Interviewer: What surface of the target does this antibody Fv cover?

Designer: A mostly helical patch, with adjoining loops, on the bacterial twitching motility protein PilT. It mixes hydrophobic side chains with charged ones. Every structure and outcome here is a computed view of that interface, with no laboratory measurement behind it.

Interviewer: The target sequence is: MILLDTHALLWWALDPAKLSETARAWCERMEVEGGFASSISIWEIGVKVQRGKLELGISTDELARRIADSAVVELLSVDCSTWIRSLALPWEHRDPADRVIVATALLRGLPVLTKDARIHAFAGANCIW

The starting design, numbered sequentially along each chain, is: VH: QVQLQESGPGLVKPSQTLSLTCSFSGFSSKSNGNNIGWIRQPSGKGLEWLAYIKYNGSTNYNPSLKSRLTISKDTSKNQVSLKITSVTAADTAVYFCARVILGLRFYWGQGTLVTVSS VL: DIQMTQSTSSLSASVGDRVTITCRASQRINKNLAWYQQKPGKAVKLLIYYASSLQSGVPSRFSGSGSGTDYTLTISSLQQEDFATYFCQQSNSYPWTFGQGTKLEIK

True or false: changing heavy-chain serine 28 to methionine and lysine 54 to histidine strengthens binding.

Designer: False; predicted binding is weaker than for the parent, meaning the best design so far. In CDR-H1, Ser28 makes a backbone hydrogen bond with target Val32 and rests against target Glu33, whereas methionine only packs against Val32. In CDR-H2, histidine trades the lysine's salt bridge with target Asp69 for a hydrogen bond to its backbone. Either loss could matter, and light-chain contacts shift too.

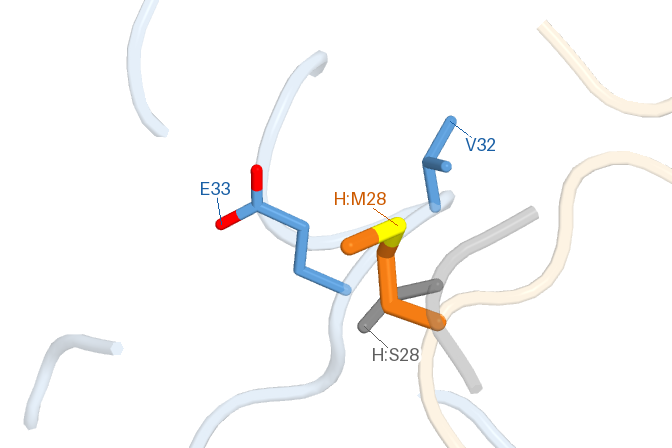
Heavy-chain serine 28 to methionine, with the old side chain gray, the new one orange, and target Val32 and Glu33 blue. Here and below, any dashes link polar atoms that lie close in one sampled model; the description keeps to bonds found in a majority of the models.

Interviewer: How does heavy-chain arginine 105 to asparagine, with light-chain asparagine 32 to methionine, rank against the parent?

Designer: Far below it in predicted binding. In the parent, Arg105 in CDR-H3 forms a salt bridge with target Glu31, and Asn32 in CDR-L1 hydrogen-bonds to target Arg66. The substitutions remove the charge and the amide involved, but the variant cannot be placed reliably, so its contacts are unknown.

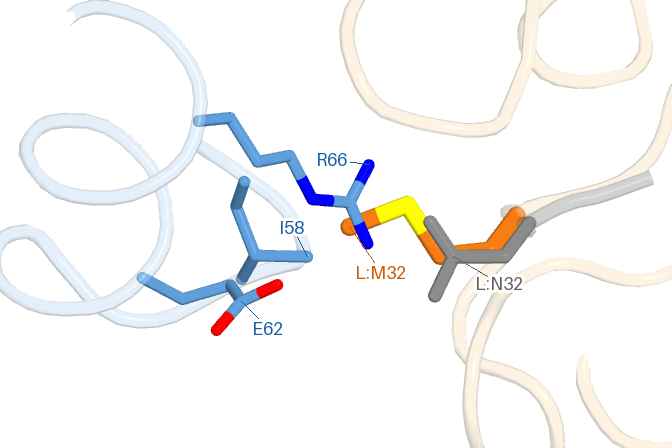
Light-chain asparagine 32 to methionine, overlaid on the parent's pose near target Ile58, Glu62 and Arg66.

Interviewer: What happens to binding with heavy-chain arginine 105 to serine and light-chain serine 56 to threonine?

Designer: It is predicted to fall sharply, with no dependable pose. Threonine retains a hydroxyl like the one Ser56 in CDR-L2 offers target Glu28, while serine cannot replace the arginine's salt bridge. I suspect the lost charge, though this round doesn't separate the two.

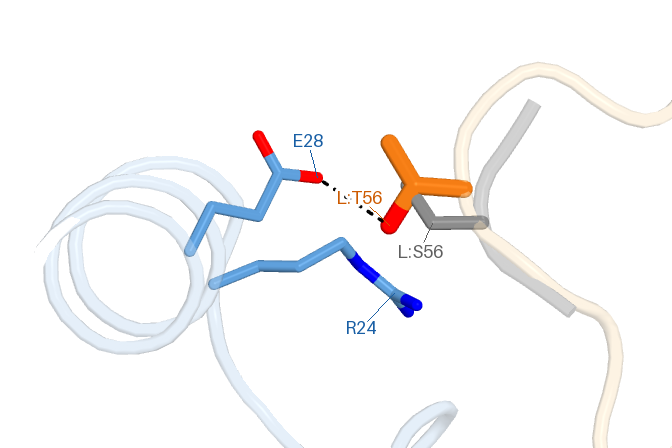
Light-chain serine 56 to threonine, near target Arg24 and Glu28.

Interviewer: True or false: heavy-chain tyrosine 55 to phenylalanine, with heavy-chain leucine 104 to proline, improves binding.

Designer: False; modelled binding gets much weaker. Phenylalanine in CDR-H2 still lies against target Asp69 and Ala71 but lacks the hydroxyl that bonds to the backbone of target Ala68. Proline gives up the leucine's faint contact with target Ala13, Leu14 and Arg66, and may distort CDR-H3. Heavy-chain Ser28 also loses its contacts.

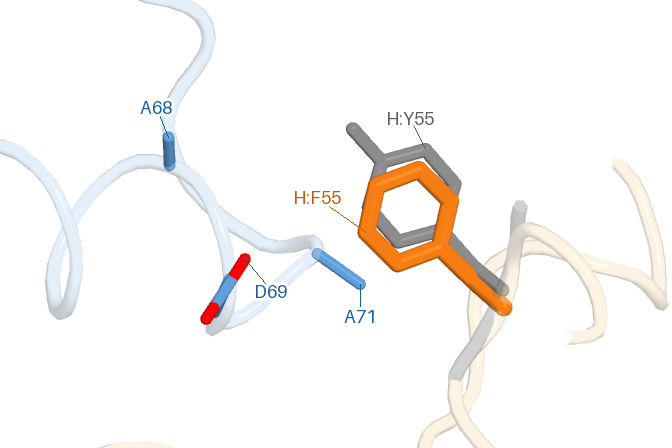
Heavy-chain tyrosine 55 to phenylalanine, beside target Ala68, Asp69 and Ala71.

Interviewer: Where does heavy-chain leucine 104 to glutamate rank on its own?

Designer: Far below the parent in the prediction, and its placement is uncertain. Although leucine only grazes the target, the position evidently matters. Glutamate might seem a partner for target Arg66, but a charge may be costly beside hydrophobic target Ala13 and Leu14, or leucine may support the loop's shape.

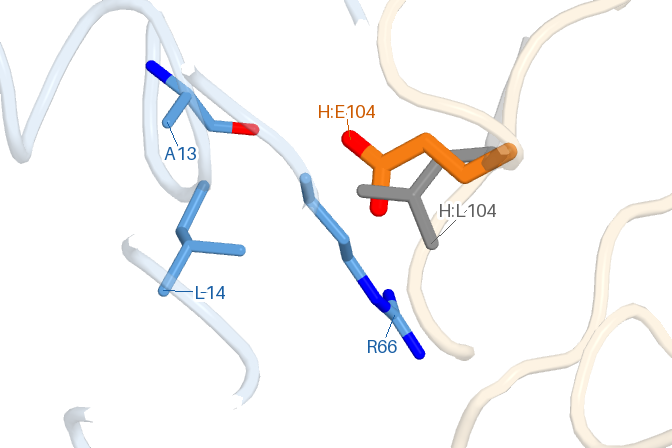
Heavy-chain leucine 104 to glutamate, overlaid on the parent's pose near target Ala13, Leu14 and Arg66.

Interviewer: What happens with heavy-chain leucine 104 to tyrosine and light-chain tyrosine 50 to asparagine?

Designer: Expected binding drops steeply. The parent's Tyr50, in CDR-L2, leans on target Leu14 and hydrogen-bonds to the backbone of target Leu56. Asparagine may be too short for that, and the new tyrosine may crowd CDR-H3, but there is no trustworthy pose to check against.

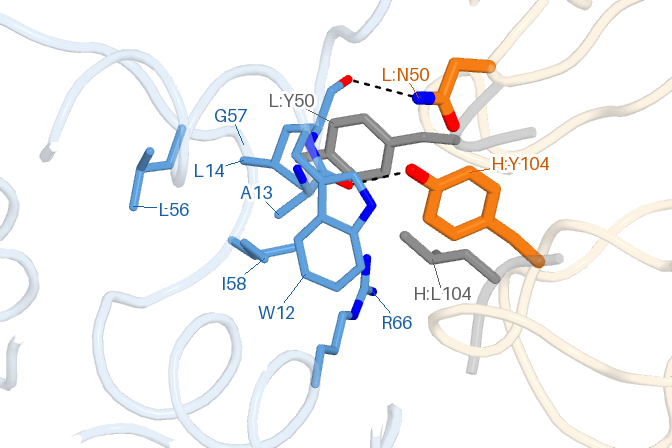
Light-chain tyrosine 50 to asparagine and heavy-chain leucine 104 to tyrosine, near target Leu14, Leu56 and Arg66.

Interviewer: True or false: heavy-chain leucine 104 to valine, with light-chain serine 56 to glycine, strengthens binding.

Designer: False; it is predicted to weaken greatly. The shorter valine brushes only target Arg66, and glycine loses the serine's hydrogen bond to target Glu28. Staying hydrophobic at heavy-chain 104 may not be enough, though either substitution could be responsible.

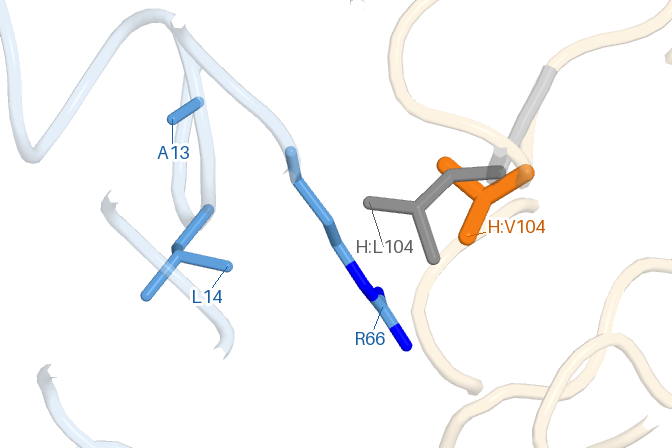
Heavy-chain leucine 104 to valine, with target Ala13, Leu14 and Arg66.

Interviewer: How do heavy-chain lysine 30 to methionine and heavy-chain glycine 103 to serine rank together?

Designer: Far above the parent in predicted binding, so both carry forward. Methionine in CDR-H1 packs against target Met1, as lysine does. In CDR-H3, glycine has no consistent contact, while serine rests against target Arg66. Serine may also steady the loop, being less flexible than glycine, but the gain belongs to the pair.

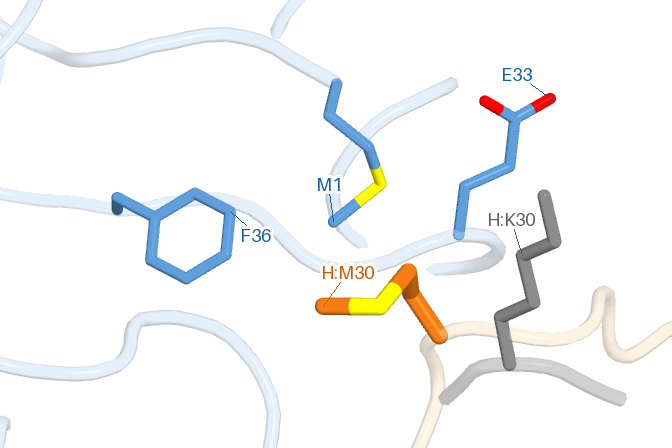
Heavy-chain lysine 30 to methionine, near target Met1, Glu33 and Phe36.

Interviewer: From that parent, what happens with heavy-chain phenylalanine 27 to valine and heavy-chain arginine 99 to asparagine?

Designer: Computed binding goes far down, leaving the pose unresolved. Phe27 in CDR-H1 skims target Val32, and Arg99 in CDR-H3 hydrogen-bonds to the backbone of target Glu31. Asparagine probably cannot reach as far, and losing the aromatic ring may loosen CDR-H1.

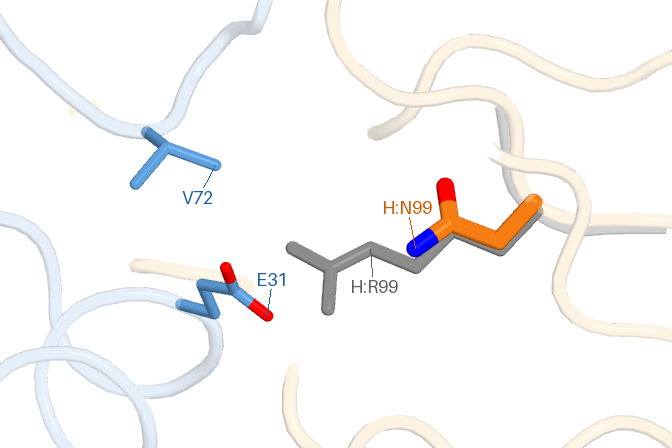
Heavy-chain arginine 99 to asparagine, near target Glu31 and Val72.

Interviewer: True or false: heavy-chain leucine 104 to phenylalanine, with light-chain serine 56 to alanine, improves binding.

Designer: False; the prediction is much weaker binding. Phenylalanine packs more fully than leucine against target Leu14 and Arg66, and alanine exchanges the hydrogen bond to target Glu28 for contact with target Arg24. Elsewhere, heavy-chain Met30 leaves target Met1, light-chain Ser53 leaves target Pro16, and heavy-chain Lys54 nears the like-charged target Arg65. Added local packing may come at the expense of the wider fit.

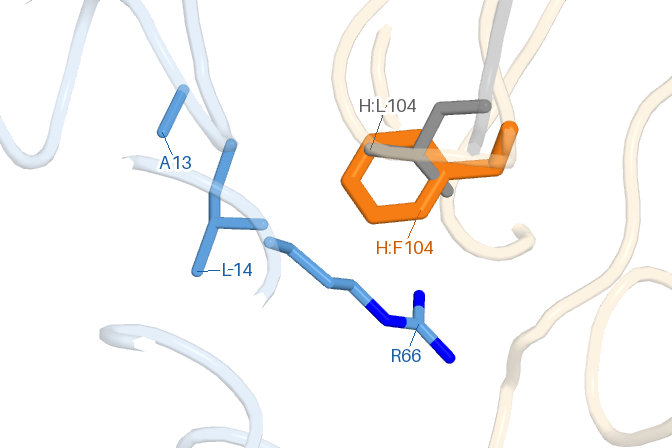
Heavy-chain leucine 104 to phenylalanine, with target Ala13, Leu14 and Arg66.

Interviewer: How does heavy-chain leucine 102 to valine rank?

Designer: Far below the parent, as modelled. This CDR-H3 leucine nestles against target Trp12, Ala13, Arg66 and Ile67, a largely hydrophobic site. The variant has no reliable placement, but valine is shorter and branches closer to the backbone, so it plausibly cannot fill that space.

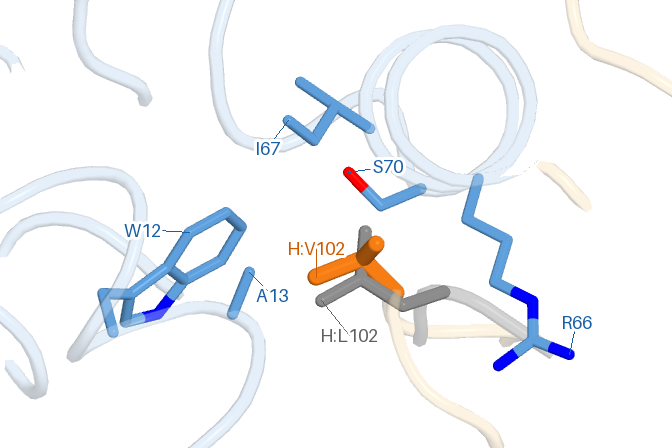
Heavy-chain leucine 102 to valine, among target Trp12, Ala13, Arg66, Ile67 and Ser70.

Interviewer: What happens with heavy-chain methionine 30 to lysine and heavy-chain serine 58 to asparagine?

Designer: Predicted binding stays about level, and the parent is kept. The restored lysine lacks the methionine's steady contact with target Met1, and position 58 in CDR-H2 has no regular partner either way. This hints that heavy-chain Ser103 supplies much of the earlier gain, although the added asparagine prevents a clean comparison.

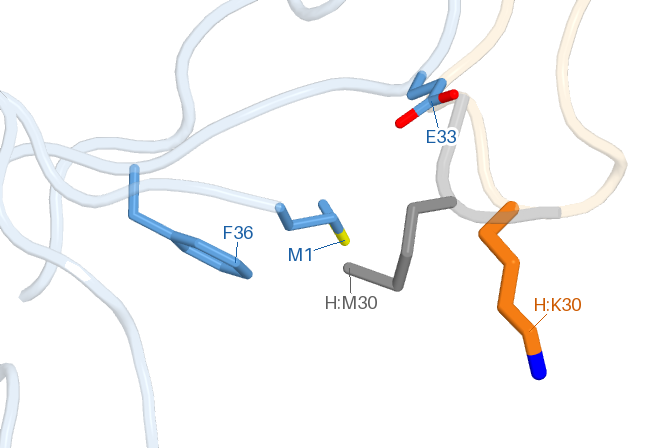
Heavy-chain methionine 30 to lysine, near target Met1, Glu33 and Phe36.

Interviewer: True or false: light-chain lysine 31 to threonine strengthens binding.

Designer: False; it is expected to weaken. This CDR-L1 lysine has no persistent contact with the target, and threonine just grazes target Gly57. The contacts don't explain the decline.

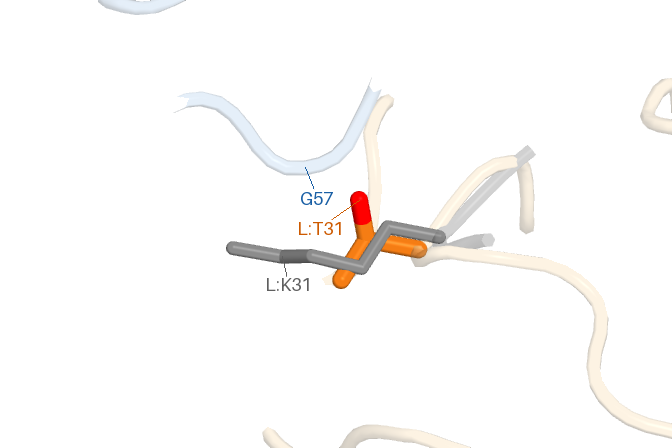
Light-chain lysine 31 to threonine, near target Gly57.

Interviewer: Where does heavy-chain arginine 105 to tyrosine, with heavy-chain tyrosine 107 to lysine, rank?

Designer: Far below the parent in computed binding, with no settled pose. Both CDR-H3 residues meet target Glu31 in the parent, arginine through its salt bridge and tyrosine only marginally. A positive charge further along the loop apparently doesn't compensate for replacing them.

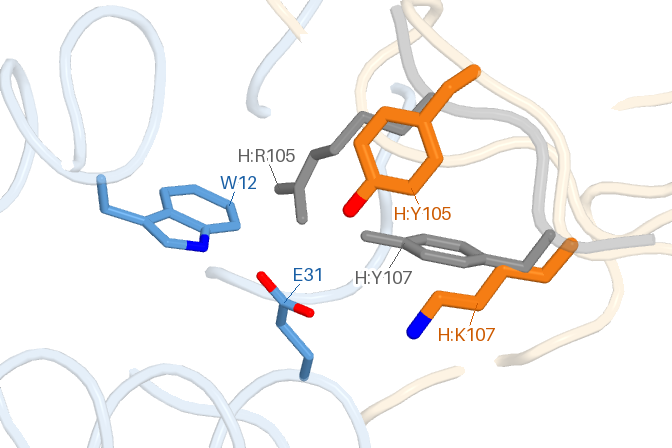
Heavy-chain arginine 105 to tyrosine and tyrosine 107 to lysine, near target Trp12 and Glu31.

Interviewer: What happens with heavy-chain serine 31 to leucine?

Designer: Binding is predicted to go up, and this becomes the parent. The CDR-H1 serine only brushes target Val32, Glu33 and Ala71, whereas leucine packs against Val32 and Glu33. Its larger nonpolar side chain probably covers the valine and the carbon stretch of the glutamate.

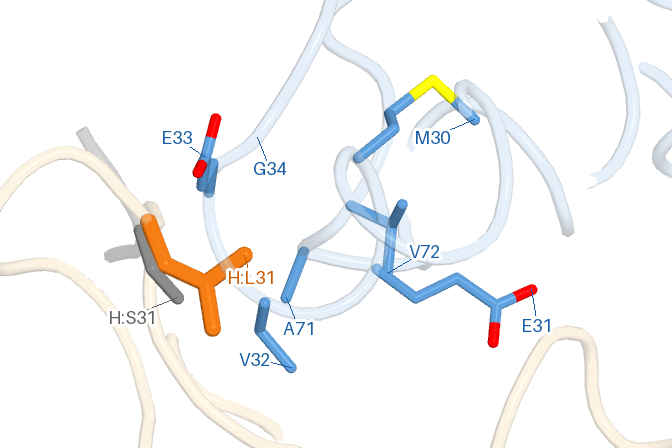
Heavy-chain serine 31 to leucine, with target residues including Val32, Glu33 and Ala71.

Interviewer: True or false: light-chain serine 53 to tyrosine, with light-chain serine 91 to glutamate, improves binding.

Designer: False; modelled binding gets far weaker. In the parent, Ser53 in CDR-L2 hydrogen-bonds to the backbone of target Leu14, and Ser91 in CDR-L3 lightly touches target Arg66. Larger side chains may not fit, though the variant's pose is too uncertain to tell.

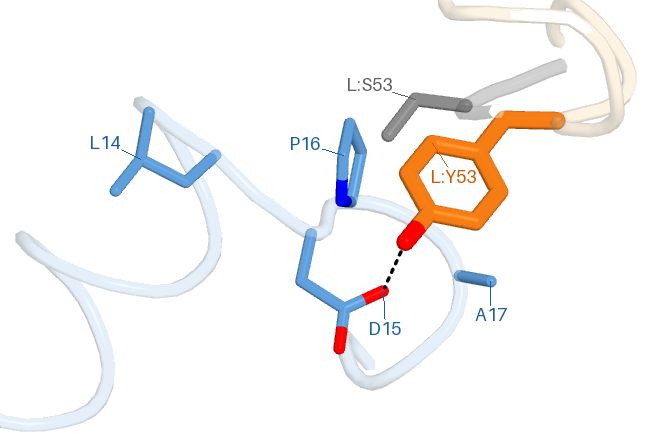
Light-chain serine 53 to tyrosine, near target Leu14, Asp15, Pro16 and Ala17.

Interviewer: Which design comes out best overall?

Designer: The one with heavy-chain lysine 30 to methionine, serine 31 to leucine and glycine 103 to serine. Its interface is confidently modelled, and its predicted binding is far better than the starting design's.

Its sequence is: VH: QVQLQESGPGLVKPSQTLSLTCSFSGFSSMLNGNNIGWIRQPSGKGLEWLAYIKYNGSTNYNPSLKSRLTISKDTSKNQVSLKITSVTAADTAVYFCARVILSLRFYWGQGTLVTVSS VL: DIQMTQSTSSLSASVGDRVTITCRASQRINKNLAWYQQKPGKAVKLLIYYASSLQSGVPSRFSGSGSGTDYTLTISSLQQEDFATYFCQQSNSYPWTFGQGTKLEIK

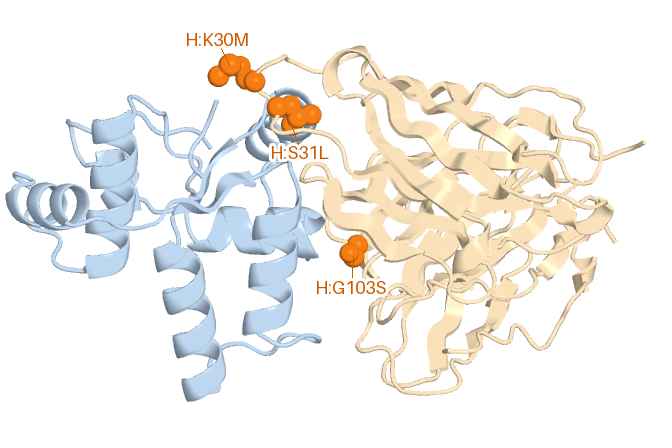
The whole final complex, with the target pale blue, the binder pale orange and the side chains that differ from the start as orange spheres.

Interviewer: So what does this target want from a binder?

Designer: The predictions favor a CDR-H3 with Leu102 against the hydrophobic site around target Trp12 and Ile67, Ser103 beside target Arg66, and leucine at 104. Heavy-chain Arg99 and Arg105 engage the backbone and charge of target Glu31. In CDR-H1, they favor nonpolar bulk at 31 against target Val32 and Glu33, with less evidence that methionine matters at 30.

Around these, the best design keeps heavy-chain Lys54 and Tyr55 against target Asp69, and light-chain Tyr50 against target Leu14. Small polar side chains at light-chain 32, 53 and 56 supply hydrogen bonds. These positions change only in paired substitutions, so their individual worth is less certain.

The predictions argue against shortening heavy-chain Leu102, putting glutamate at heavy-chain 104, or placing threonine at light-chain 31. Every round that replaces heavy-chain Leu104 or Arg105 fares far worse, though nearly all include another substitution. What they favor is extra packing where a small residue scarcely reaches the target, with the existing salt bridges and hydrogen-bonding side chains left in place.